Client: The target is a bacterial CENP-V/GFA domain-containing protein, and the site spans several strands and neighboring loops.

Target sequence: MSVTGRCFCGAVRFEFGQPPLAARACWCRDCQYLSSGNASVNAIFRTEGFRLSGTVAEYVSQADSGATMRRRFCPTCGTPLFAHSVDRPDVMVVRVGALDDPALGRPGGYIWTGSAPDWGHVDPTLENCPGQPGAVRRG

Starting minibinder: QSEKERILEEAGLSLEYVRMVAKQRLEAEGEPPEEIDARAERLVDEVVEDPEAEWYREKNAELSPFNQQ

How do we compare variants?

Consultant: Each step makes substitutions in the parent sequence, the best binder so far, and is judged against it. All structures and binding effects here are computed, not measured.

Client: Rate Q24I/E31A: helps, hurts, or neutral?

Consultant: It hurts predicted binding badly. Binder Q24, in helix 2, hydrogen-bonds to target R24 and the backbone of target A23, which an isoleucine side chain cannot do. Binder loop residue E31 has no consistent contact. The variant cannot be placed reliably, and this step cannot separate the two substitutions.

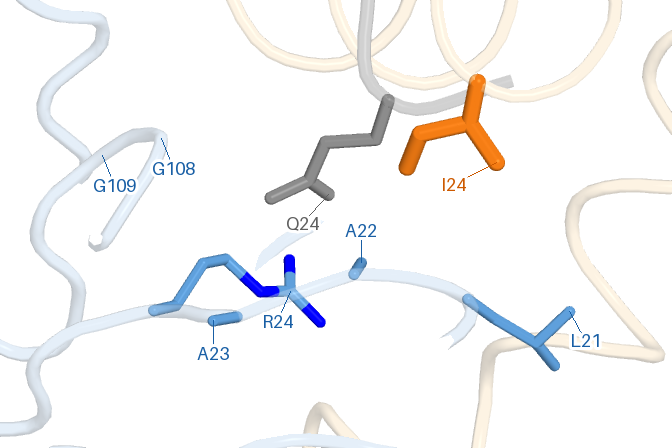
Q24I near target A22, A23 and R24, with the old side chain gray, the new one orange and target residues blue. Each close-up shows one of several predicted models, with close polar atoms joined by dashes; some don't hold up in repeat predictions, and the text doesn't count them.

Client: In short, what is the expected effect of E16Q/Q24H?

Consultant: It is expected to diminish binding greatly. Binder E16, also in helix 2, lies against target E127 and N128 and bonds to the latter's backbone. Glutamine and histidine can both form hydrogen bonds, but perhaps not the same ones; their contacts are uncertain.

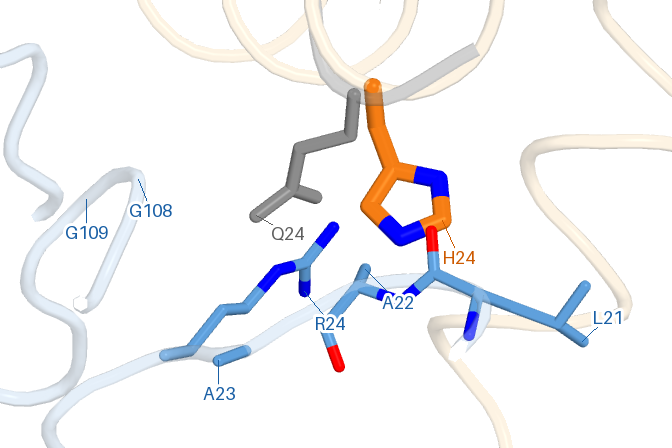
Q24H laid onto the parent's pose, near target A22, A23 and R24.

Client: Report the expected outcome of E62Y/Q69S relative to the parent sequence.

Consultant: Binding is likely much impaired. Binder E62, in helix 4, forms a salt bridge with target R46, while the backbone of the binder's terminal Q69 bonds to target R71. No dependable bound arrangement emerges. Tyrosine lacks the charge for that bridge, though either substitution could be responsible.

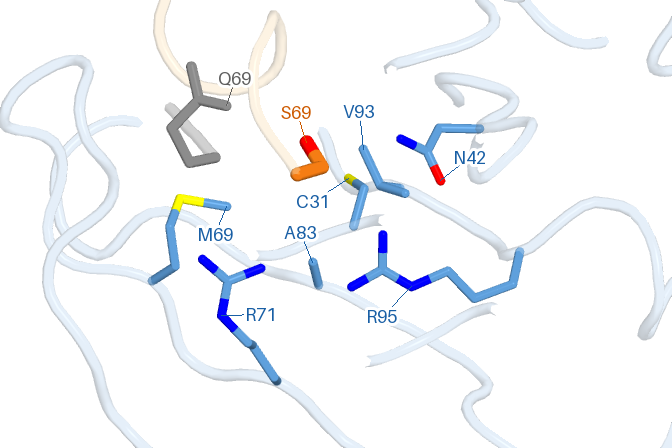
Q69S near target N42, M69 and R71.

Client: Does Q24I alone impair binding?

Consultant: Yes, predicted binding is impaired. The isoleucine's placement is uncertain, but losing glutamine's hydrogen bonds is a plausible cause. The drop is smaller than with Q24I/E31A, suggesting that E31A adds a cost the contacts do not explain.

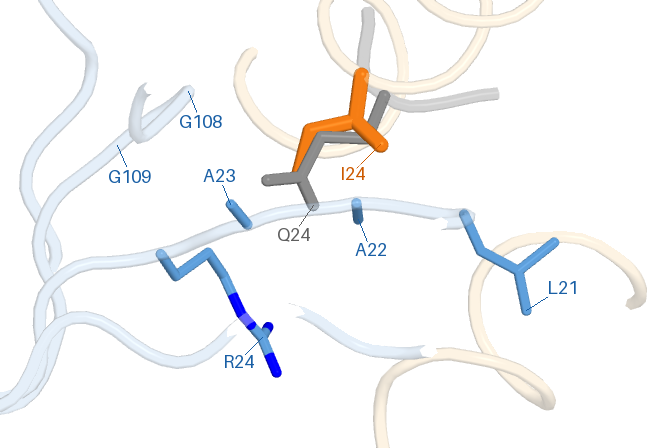
Q24I near target A22, R24 and G108.

Client: Is binding worse or better with E9Q?

Consultant: Far worse, as modelled. Binder E9, in helix 1, rests against target V136. Glutamine keeps the size and removes the charge, yet the variant has no clear docking position. That nonpolar contact does not explain so large a loss.

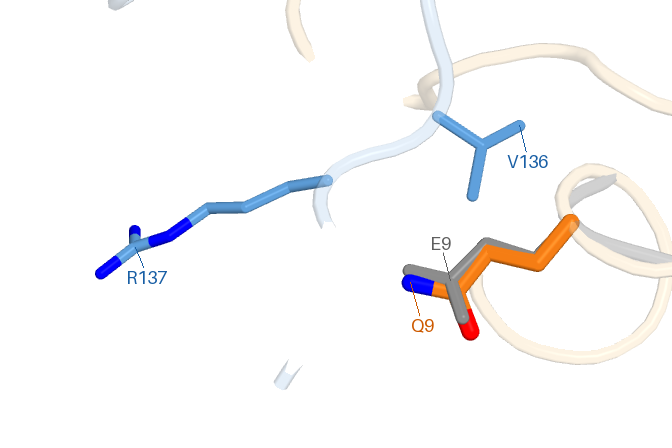
E9Q laid onto the parent's pose, near target V136 and R137.

Client: Would E9L/P65L bind less well than the parent sequence?

Consultant: Yes, far less well in the prediction. Binder P65 sits in a loop against target I44, R88 and V91. Leucine may loosen a turn that proline holds rigid, but the new contacts are unresolved, and replacing binder E9 could also account for the loss.

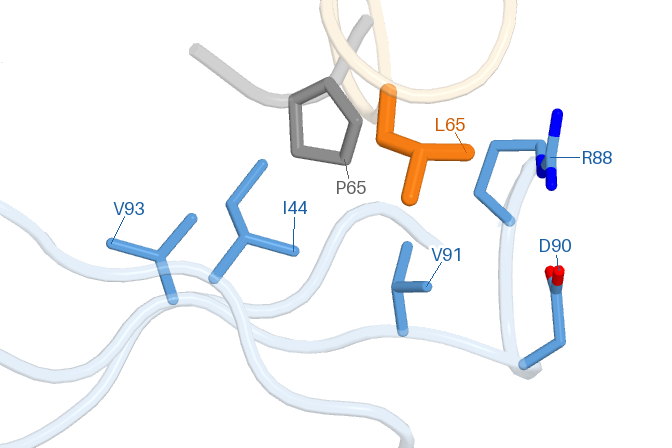
P65L laid onto the parent's pose, near target I44, R88 and V91.

Client: Does Y17D/F66D help, hurt, or do neither?

Consultant: It is predicted to hurt severely. Binder Y17, in helix 2, bonds to target R24 and covers target C129, P133 and G134. Binder loop residue F66 lies across target A22 to R24 and N42 to I44. Two small charged groups probably cannot replace those broad rings, and no convincing complex results.

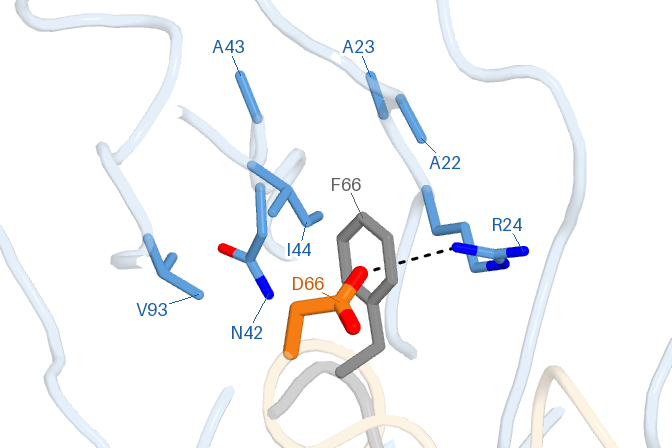
F66D near target A22, R24 and I44.

Client: Briefly, what should I expect from F66D alone?

Consultant: Greatly diminished predicted binding, so this substitution is damaging even with binder Y17 intact. The variant's position is unclear, but aspartate would presumably have to shed water to occupy a largely nonpolar patch, while covering less of it.

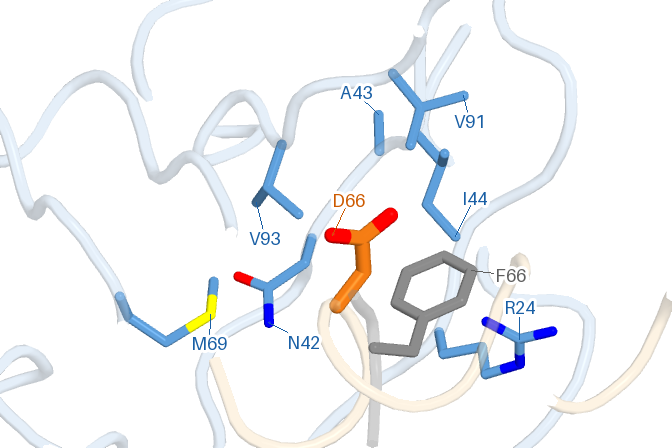
F66D near target I44, M69, V91 and V93.

Client: How is A28V/P65W expected to compare with the parent sequence?

Consultant: Binding is likely far weaker. Binder A28, in helix 2, meets target L21, and binder P65 already fits against the target. Both replacements add bulk, so crowding is plausible, but without a trustworthy structure or separate variants neither can be singled out.

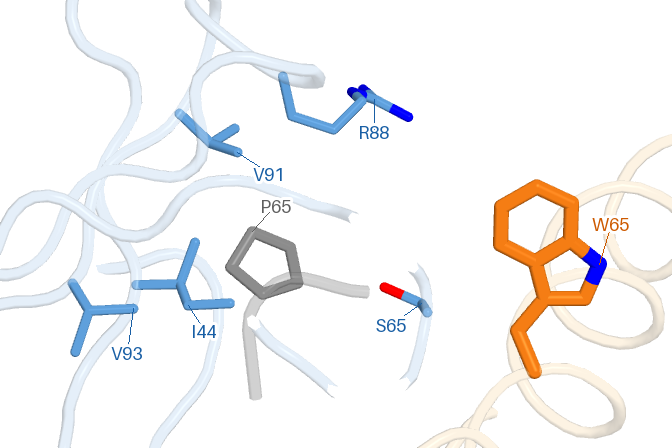
P65W laid onto the parent's pose, near target I44, R88 and V91.

Client: Does L13N impair binding?

Consultant: Yes, predicted binding falls sharply, with no settled placement. Binder loop residue L13 only grazes target G134 and V136, which hardly explains this. The leucine might instead support the binder's own fold.

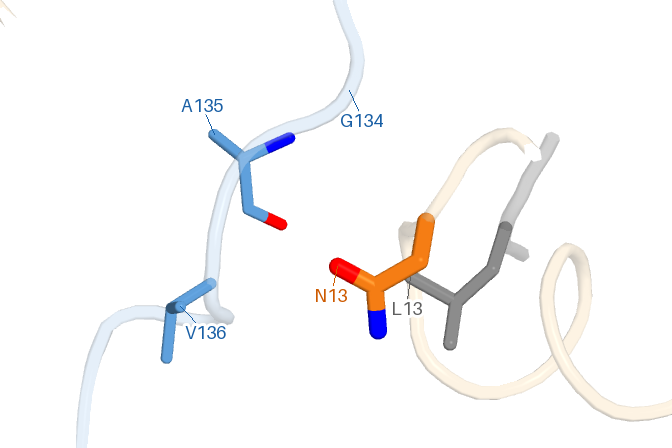
L13N near target G134, A135 and V136.

Client: Is binding worse or better with E62I?

Consultant: Worse, by prediction. Binder E62 touches target L21 as well as pairing with target R46. Isoleucine's contacts are uncertain, but it cannot form a salt bridge. Together with the tyrosine variant, this suggests that the charge matters here.

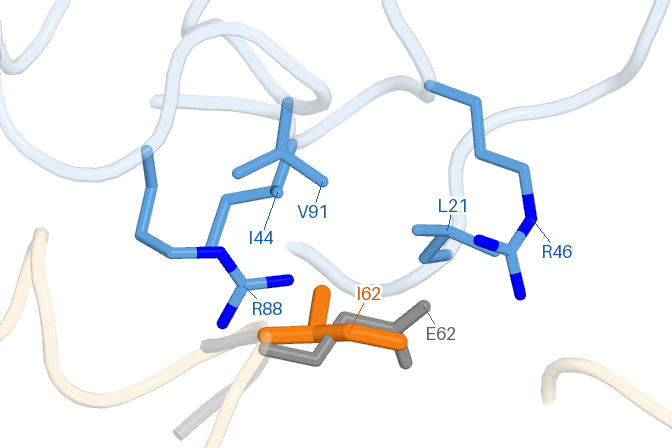
E62I near target L21, I44 and R46.

Client: Would E16K bind less well than the parent sequence?

Consultant: Yes, it is predicted to bind far less well. Lysine is long and flexible and may fit poorly where glutamate bonds to the backbone of target N128, though no reliable structure shows this. A positive charge near target E127 is apparently not enough.

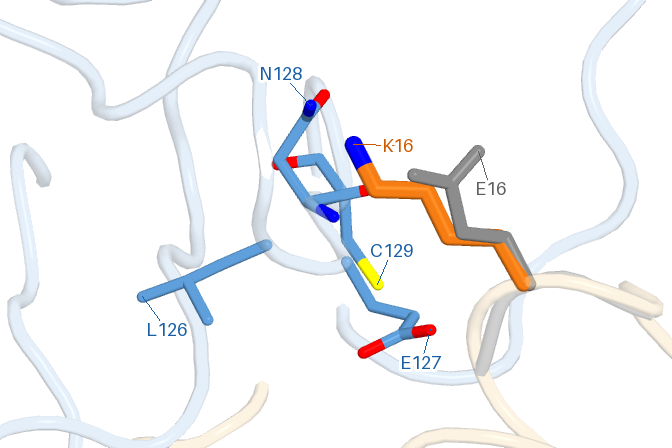
E16K laid onto the parent's pose, near target E127 and N128.

Client: Rate A28W/L63M: helps, hurts, or neutral?

Consultant: It hurts computed binding greatly. Tryptophan may be too large beside target L21, while binder L63, in helix 4, only brushes target A22, R24 and I44. The new contacts are undetermined, and either substitution could contribute. The starting design remains the parent sequence.

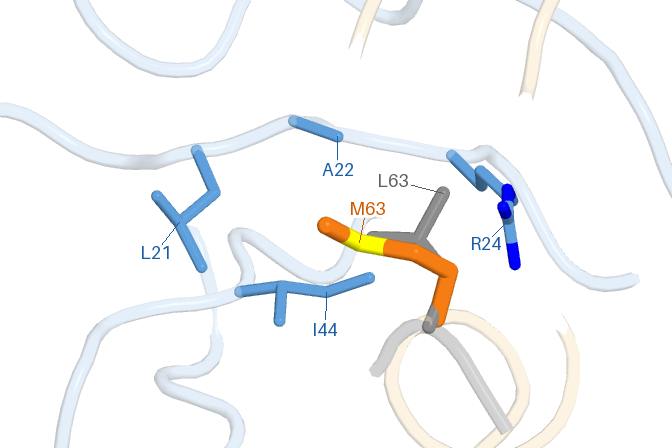
L63M near target A22, R24 and I44.

Client: What is the expected effect of E16S?

Consultant: It is expected to enhance binding greatly, and this variant becomes the parent sequence. Serine keeps the hydrogen bond to the backbone of target N128 and adds one to target E127. Binder R19 gains a salt bridge with that glutamate, binder K59 bonds to the backbone of target L21, and binder L63 settles against target A22. Binder Y17 and M20 lose their contacts with target R24.

Relieving repulsion between two glutamates may help. However, lysine and the paired glutamine substitution also remove the negative charge and fare badly, so serine's small size and hydroxyl probably matter too.

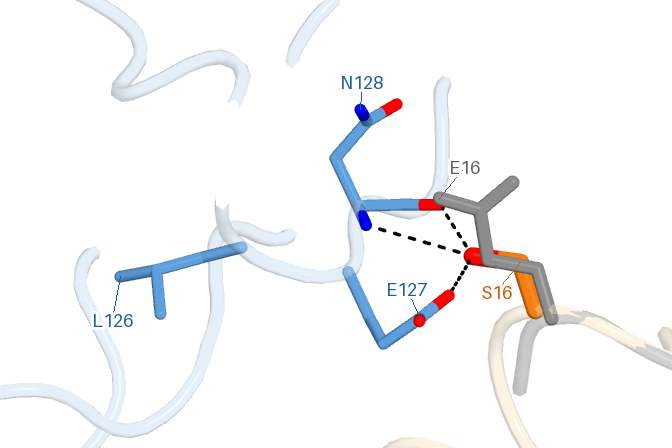
E16S near target L126, E127 and N128.

Client: Report the expected outcome of Q24I/E27R relative to that parent sequence.

Consultant: Binding is likely improved, and both substitutions carry forward. Binder I24 gives up glutamine's bond to the backbone of target A23, but stays against target A22 and R24 and also reaches target G108. In helix 2, where binder E27 has no lasting contact, R27 bonds to the backbone of that same glycine. Binder S16 loses both hydrogen bonds, and binder R19 its salt bridge.

Since Q24I alone hurts the starting design, arginine's long reach may compensate. But E27R is never tried alone and E16S is now present, so the credit stays with the pair.

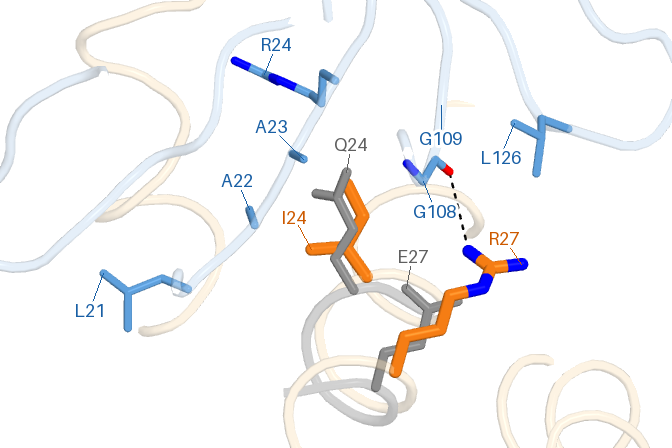
Q24I/E27R near target A22, R24 and G108.

Client: Does Q69S impair binding?

Consultant: Yes, predicted binding is heavily impaired, so the substitution is dropped. In this parent, binder Q69 only skims target C28, D30 and W112. Serine bonds to target N42 and, through its own backbone, to target R71, while binder S16 regains its bond to target N128. These added contacts do not explain the loss.

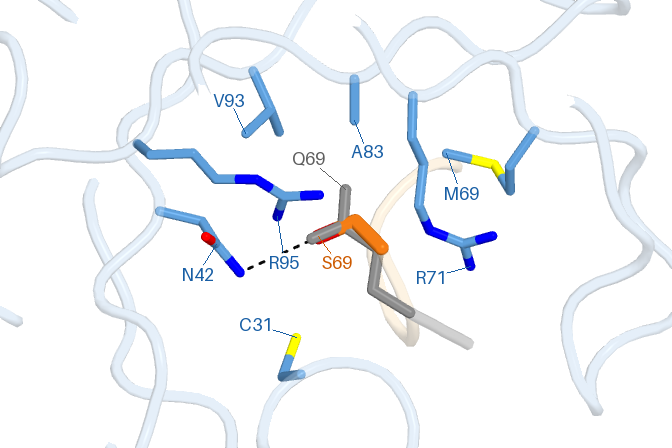
Q69S near target N42, M69 and R71.

Client: Which design ranks best overall?

Consultant: E16S/Q24I/E27R, with a confidently modelled interface and far better predicted binding than the start.

Its sequence: QSEKERILEEAGLSLSYVRMVAKIRLRAEGEPPEEIDARAERLVDEVVEDPEAEWYREKNAELSPFNQQ

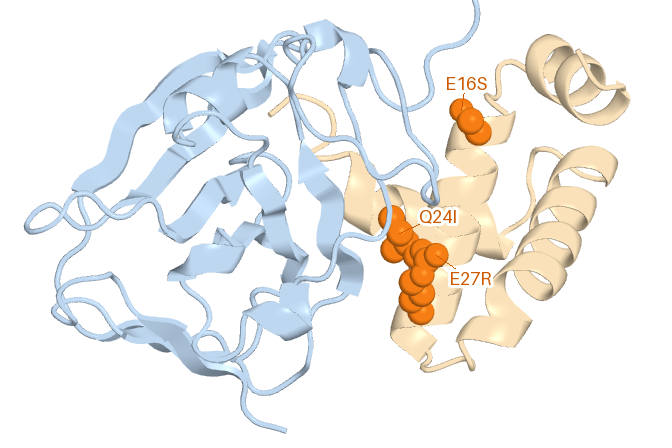
The whole E16S/Q24I/E27R complex, with the target pale blue, the binder pale orange and the changed side chains as orange spheres.

Client: What does this target want from a binder?

Consultant: The predictions favor two contact regions. Along binder helix 2, they favor a small polar residue at 16, aromatic Y17 against target P133 and G134, nonpolar M20 against target I111, and positive K23 paired with target E127. Alongside S16, they favor binder I24 and R27 together, supplying packing and a hydrogen bond at target G108.

From binder helix 4 into the tail, they favor acidic E62 opposite target R46, P65 against target R88, and aromatic F66 on the nonpolar surface of target I44, M69, V91 and V93. Support for binder M20 and K23 comes from contacts alone, and binder Y17 and P65 are changed only in pairs.

The predictions disfavor aspartate at binder position 66, lysine at 16, loss of the acid at 62, and possibly extra bulk at 28 or 65. They also favor keeping binder E9, L13 and Q69, whose modest contacts understate the cost of the substitutions tried there.